The target is a gamma-glutamylcyclotransferase family protein from Gammaproteobacteria.

Target sequence: MNHLHQAIQRCPRVAVYGTLKHGHRNHHWLNGADMLGQDRLTGITLYDLGPYPGAKLTPSTGVTVEVYAINAEQLARLDQLEGYFHHAPSQGLYNRTTLPTQYGDAWCYIYNPAVEQGSLMDSGEW

Starting minibinder sequence: MSEEEIREIEEKADRLVDETAEAARKGNRPEAFQKLGELIRAVWKLPKERREPFVEKLREAQEDVPEVLASIIINRAEALL

Computed backbone of the complex, before any changes:
Amino acid sequence: MNHLHQAIQRCPRVAVYGTLKHGHRNHHWLNGADMLGQDRLTGITLYDLGPYPGAKLTPSTGVTVEVYAINAEQLARLDQLEGYFHHAPSQGLYNRTTLPTQYGDAWCYIYNPAVEQGSLMDSGEW
Amino acid sequence: MSEEEIREIEEKADRLVDETAEAARKGNRPEAFQKLGELIRAVWKLPKERREPFVEKLREAQEDVPEVLASIIINRAEALL
């Protein structure tokens, strides 16, 4: 829990682009979190993986995200859902990094496995 | 979807369950998560009622997988299937 409290002290927000968005199947993992608003991030590229999307940390014309204020307990739950390993971030299902948003910096999950260019979502909307 | 197409997907999914677990057991997290992604995408093509058995098969295959890794694998499959 110590690394989670440090992560939240550094950045108490998450930007989500997929199944965690309002009205999507995993939104309940954010229960209790206040939505700060919507933003469009040009520092990530969105890929359609079928039942879920993945983002790569590469420039794009924009990916629509929802930004939420979260606490350490909520971040811990999201890390478990997304398969983030604090001690080996590149070996998890997703890594995460901070990205600027109009609401401040936010943690954003970045998909580690390879993606096919044919799955690129130019719209940035999942 | 024909029953033959369903059977072919299910046979592939069975192999992916084993491959995911074997990679996880060896501690090869990148391979385990790649195989998990392939498994989820394959199972997603099945009618909904055919999907749940694969979550249970994956859970049963996690013996000797480190607990934290096994938990992440199962939680991801449950959330998406």

All structures and binding outcomes here are computed predictions, with no affinity measurements behind them.

## Trial 1: Loop position 64

Change binder Asp64 to Gly, and predicted binding stays about the same. Neither residue makes a lasting contact with the target, so the acid in this loop seems dispensable. The starting design remains the reference, the best design so far and the basis for the next edit.

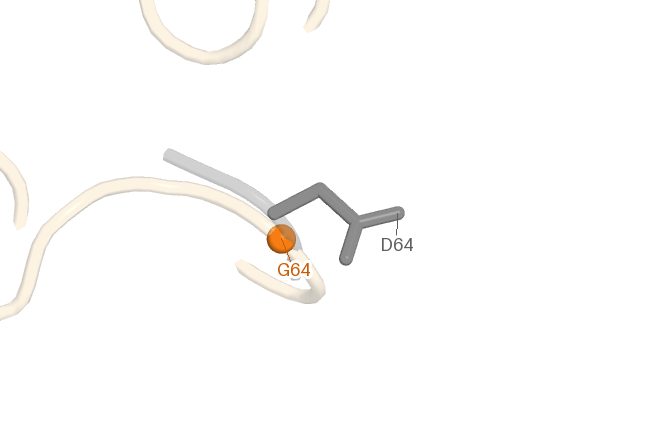
Asp64 to Gly, with the old side chain gray and the new orange; target residues, blue in close-ups, are too distant to appear. Throughout, dashed lines are the polar contacts of just the one model drawn; the text counts only contacts that most of the models share.

## Trial 2: An amide at 29

Consider Arg29 to Asn, which leaves modelled binding roughly unchanged. From helix 2, the arginine rests against target Phe85 and Gln91. Asparagine stays against Gln91 and hydrogen-bonds to its backbone, while binder Gln34 bonds to the backbone of target Ala114. However, binder positions 29 and 33 both lose target Phe85, so the gains and losses may cancel. The edit is dropped.

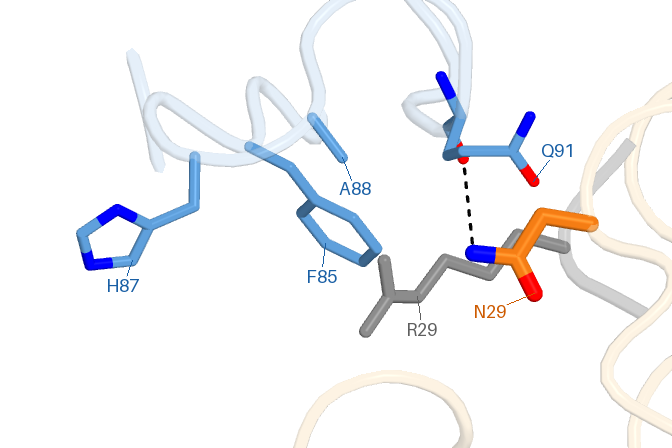
Arg29 to Asn beside target Phe85, His87, Ala88 and Gln91.

## Trial 3: A ring at 69

When Leu69 to Phe is introduced, predicted binding holds steady. This helix 4 leucine only grazes target Phe85, whereas phenylalanine settles against it. The fuller contact brings no clear benefit, and the reference keeps leucine.

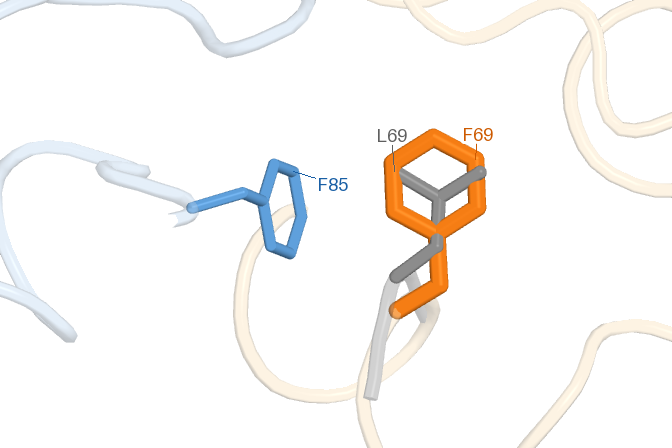
Leu69 to Phe beside target Phe85.

## Trial 4: Tyrosine at 72

Introducing Ile72 to Tyr is expected to lower binding. The helix 4 isoleucine sits against target Phe85, but the variant cannot be placed reliably on the target. A long, polar-tipped ring may be too much for this spot. Isoleucine stays.

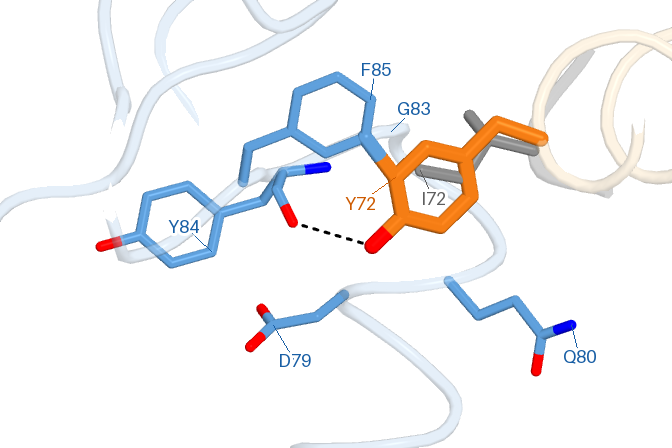
Ile72 to Tyr near target Gln80, Gly83, Tyr84 and Phe85.

## Trial 5: A methyl at 37

For Gly37 to Ala, the predicted outcome is an improvement. Glycine brushes target Tyr52, and alanine adds a light touch on target Tyr111. The methyl may fill a small gap, or it may steady helix 2, since alanine favors helices more than glycine does. This variant becomes the reference.

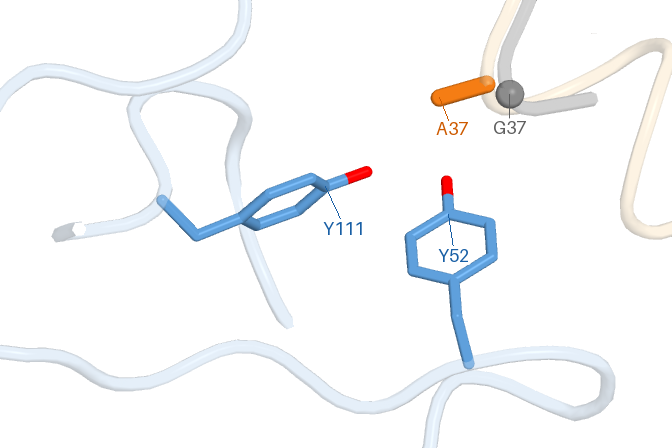
Gly37 to Ala beside target Tyr52 and Tyr111.

## Trial 6: Polar edits on two helices

The prediction places Phe33 to Asn, Ile72 to Gln, Asn75 to Asp and Ala79 to Gln, made together, far below the reference. Beforehand, binder Phe33 lies against target Phe85, Gly92 and Leu93, and binder Ile72 against target Gly83 and Phe85. Binder Asn75 skims target Gln80, while binder Ala79 skims target Arg25, Asn26 and Leu81.

The variant has no dependable bound arrangement and is discarded. Making so much of this face polar plausibly weakens its packing, but no single edit can be blamed.

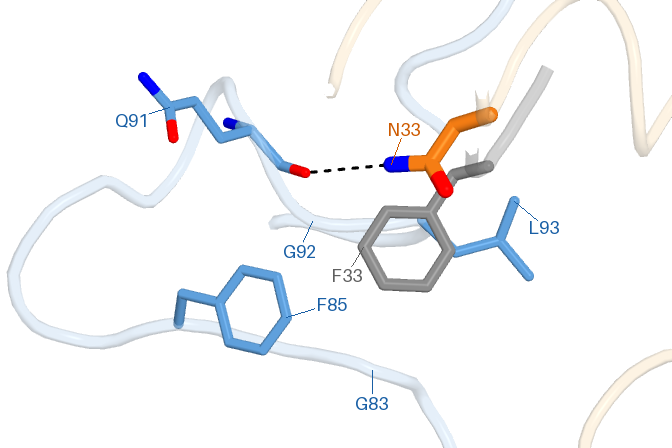
Phe33 to Asn near target Phe85, Gln91, Gly92 and Leu93.

## Trial 7: Nonpolar swaps

Combine Ala37 to Leu, Arg41 to Met, Ile72 to Val and Ala79 to Ile, and the design is predicted to bind worse. Both alanines originally touch the target lightly, binder Arg41 leans on target Leu49, and binder Ile72 meets target Gly83 and Phe85. Larger side chains at 37 and 79 might crowd the interface, though the variant's placement is too uncertain to tell. None of the edits is kept.

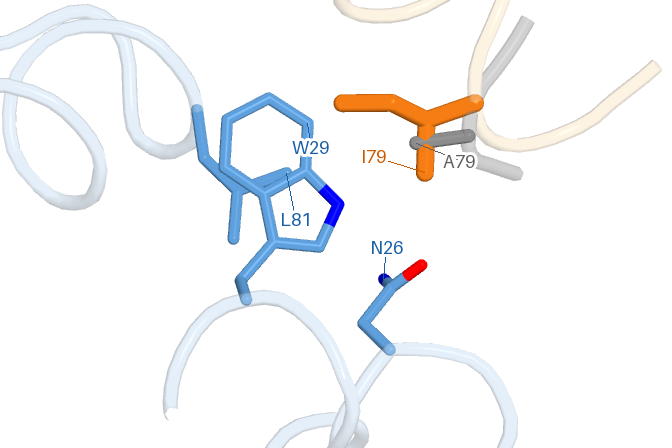
Ala79 to Ile near target Asn26, Trp29 and Leu81.

## Trial 8: Edits across three helices

Consider Glu19 to Ala, Arg29 to Tyr, Leu36 to Phe and Ile72 to Val, which together improve modelled binding. Binder Tyr29 keeps the contacts with target Phe85 and Gln91, now offering a flat ring, and the smaller Val72 still reaches target Gly83 and Phe85. Positions 19 in helix 1 and 36 in helix 2 have no consistent target contact before or after.

Elsewhere, binder Phe33 gains target Gln91, binder Ala37 meets target Pro113, and binder Gln34 hydrogen-bonds to the backbone of target Ala114. Binder Arg41 leaves target Leu49, and binder Ser71 loses its hydrogen bond to target Gln80. The binder may be seated a little differently, but the credit cannot be divided. All four edits enter the reference.

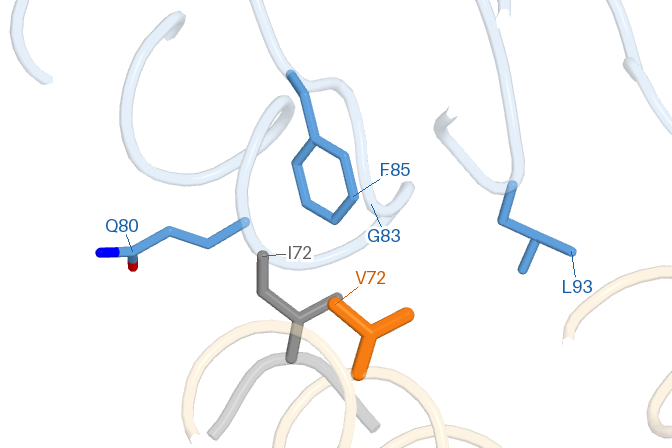
Ile72 to Val near target Gln80, Gly83, Phe85 and Leu93.

## Trial 9: A larger ring at 33

When Phe33 to Trp is introduced, predicted binding declines. Tryptophan retains target Gly92 and Leu93, but loses target Phe85 and trades packing against target Gln91 for a hydrogen bond to its backbone. The backbone of binder Ala79 also gains a hydrogen bond to target Arg25. Despite these bonds, the bulkier ring seems to fit less well, so phenylalanine stays.

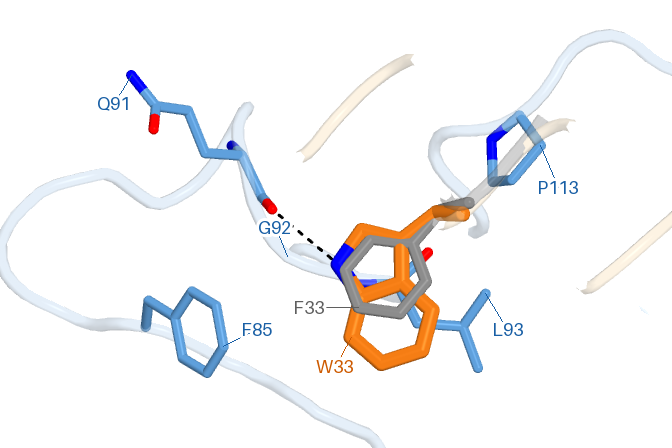
Phe33 to Trp near target Phe85, Gln91, Gly92, Leu93 and Pro113.

## Trial 10: Earlier residues revisited

Introducing Tyr29 to Arg, Phe36 to Leu, Ala37 to Gly and Val72 to Ile is expected to lower binding sharply. This restores the starting sequence except for Ala19. Position 37 gives up target Pro113 for a faint touch on target Tyr52, and binder Phe33, Gln34 and Leu80 lose target Gln91, Ala114 and Pro51, respectively.

Positions 29 and 72 keep their partners. Binder Arg29 even adds a hydrogen bond to target Gln91, and binder Trp44 reaches target Arg25, but these apparently cannot compensate. The four reference residues matter as a group and are retained.

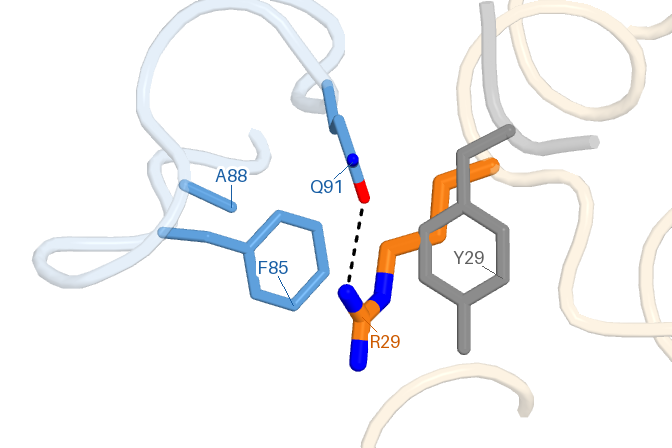
Tyr29 to Arg beside target Phe85, Ala88 and Gln91.

## Trial 11: Redistributing bulk

For Phe36 to Trp, Ala37 to Ile, Trp44 to Lys and Leu80 to Val, the predicted outcome is a large loss. In the reference, binder Trp44 covers target Gly50 and Pro51, binder Leu80 meets target Pro51 and Tyr52, and binder Ala37 sits against target Pro113. Position 36 has no stable target partner.

No trustworthy complex emerges for the variant. Uncovering the target's Pro51 loop or crowding position 37 could each contribute. The reference is unchanged.

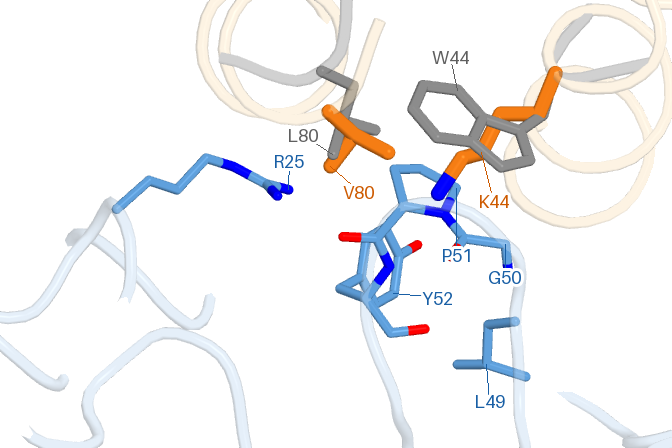
Leu80 to Val and Trp44 to Lys, overlaid on the reference pose, near target Arg25, Gly50, Pro51 and Tyr52.

## Trial 12: Glutamate at 68

The prediction places Val68 to Glu above the reference. Valine, on helix 4, hardly reaches target Phe85, while glutamate lies against it. No salt bridge appears, so the benefit may come from the longer side chain bringing its carbons up to the ring. The edit is carried forward.

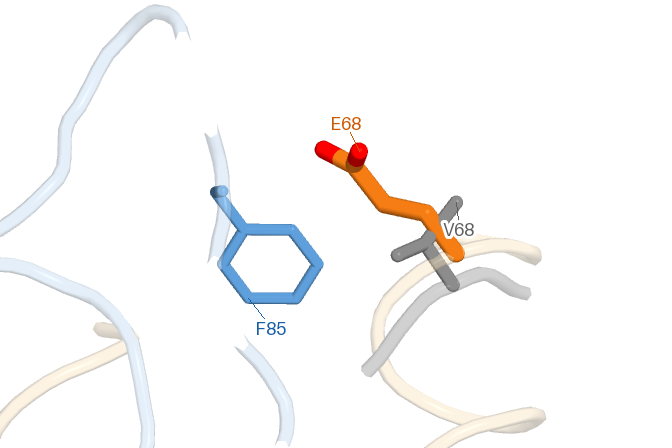
Val68 to Glu beside target Phe85.

## Trial 13: Valine at 29

Change Tyr29 to Val, and the design is predicted to bind far worse. Valine still contacts target Phe85 and Gln91, and the backbone of binder Leu80 gains a hydrogen bond to target Arg25, so the contacts do not explain the drop. Valine's small surface and weak helix preference are possible causes. Tyrosine stays.

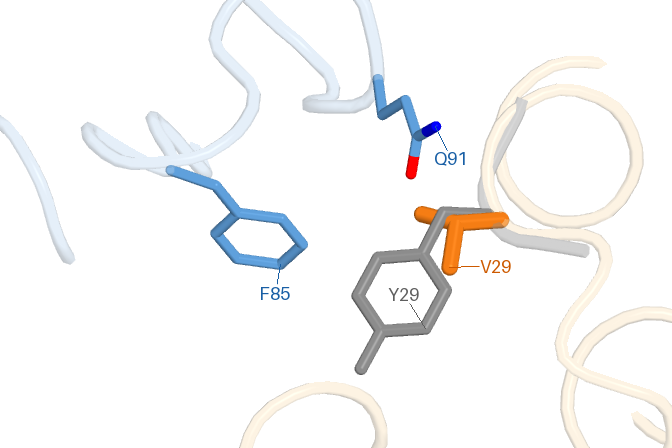
Tyr29 to Val beside target Phe85 and Gln91.

## Trial 14: Histidine at 76

Consider Arg76 to His, which greatly improves modelled binding. The helix 4 arginine forms a salt bridge with target Glu82, hydrogen-bonds to target Tyr94 and the Leu81 backbone, and touches target Leu93. Histidine gives up those polar links and nestles against target Tyr52, Glu82 and Leu93.

Meanwhile, binder Arg41 gains a salt bridge with target Glu116, binder Val72 trades target Phe85 for Leu93, and binder Leu80 loses target Tyr52. A compact ring may suit this partly nonpolar site better than a long, charged side chain that is costly to pull out of water. His76 joins the reference.

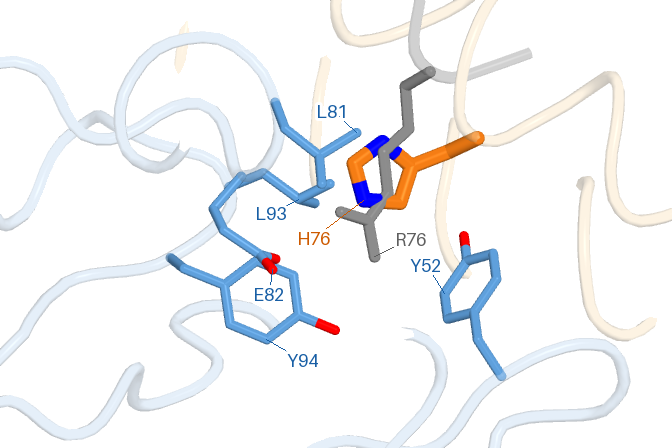
Arg76 to His among target Tyr52, Leu81, Glu82, Leu93 and Tyr94.

## Trial 15: An amide at 33

When Phe33 to Asn is introduced alone, predicted binding holds steady. Asparagine loses target Phe85 but keeps target Leu93 and hydrogen-bonds to the backbones of target Gln91 and Gly92. Binder Phe36 also reaches that leucine. These gains may offset the missing ring, a reason not to pin trial 6 on this edit, although the background differs. The reference keeps Phe33.

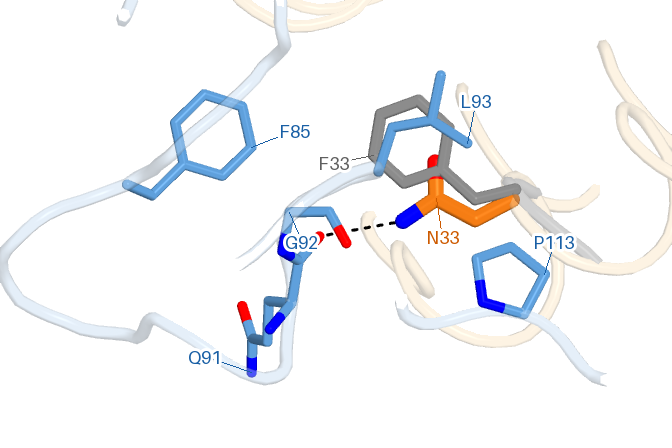
Phe33 to Asn near target Phe85, Gln91, Gly92, Leu93 and Pro113.

## Trial 16: A shorter acid at 78

Introducing Glu78 to Asp is expected to leave binding intact. The helix 4 glutamate only brushes target Arg25, and aspartate makes no persistent contact, suggesting that this touch contributes little. The edit is not kept.

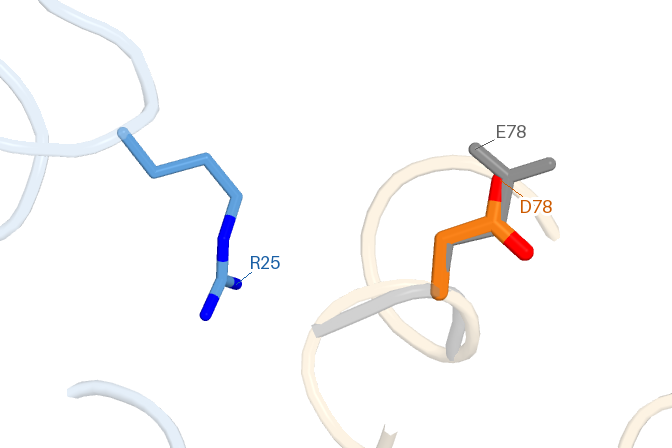
Glu78 to Asp beside target Arg25.

## What this target wants

The best design is the one from trial 14, predicted to bind far better than the start. It carries Glu19 to Ala, Arg29 to Tyr, Leu36 to Phe, Gly37 to Ala, Val68 to Glu, Ile72 to Val and Arg76 to His.

Final sequence: MSEEEIREIEEKADRLVDATAEAARKGNYPEAFQKFAELIRAVWKLPKERREPFVEKLREAQEDVPEELASVIINHAEALL

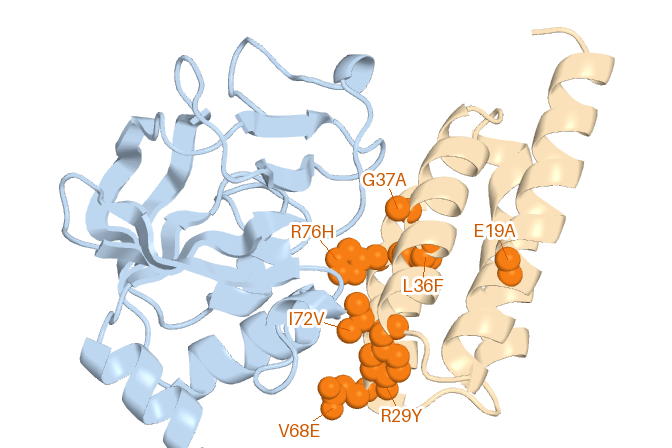
The final complex, with the target pale blue, the binder pale orange and side chains that differ from the start as orange spheres.

The predictions favor close packing from binder helices 2 and 4. Around target Phe85 and the Gln91 to Leu93 loop, they favor tyrosine at binder position 29, glutamate at 68 and a modest aliphatic side chain at 72. Position 33 accepts either phenylalanine for packing or asparagine for backbone hydrogen bonds. The clearest single gain is histidine over arginine at 76, facing target Tyr52, Glu82 and Leu93.

Alanine is preferred to glycine at binder position 37, beside target Pro113, while binder Gln34 and Arg41 supply polar links to target Ala114 and Glu116. Binder Ile40, Trp44, Ala79 and Leu80 form a nonpolar cover over target Pro51, though none is tested alone.

The predictions argue against valine at 29, tryptophan at 33 and tyrosine at 72. More tentatively, since the evidence comes from combined edits, they discourage bulk at 37 and 79, thinning the cover over target Pro51, and making several packing positions polar at once.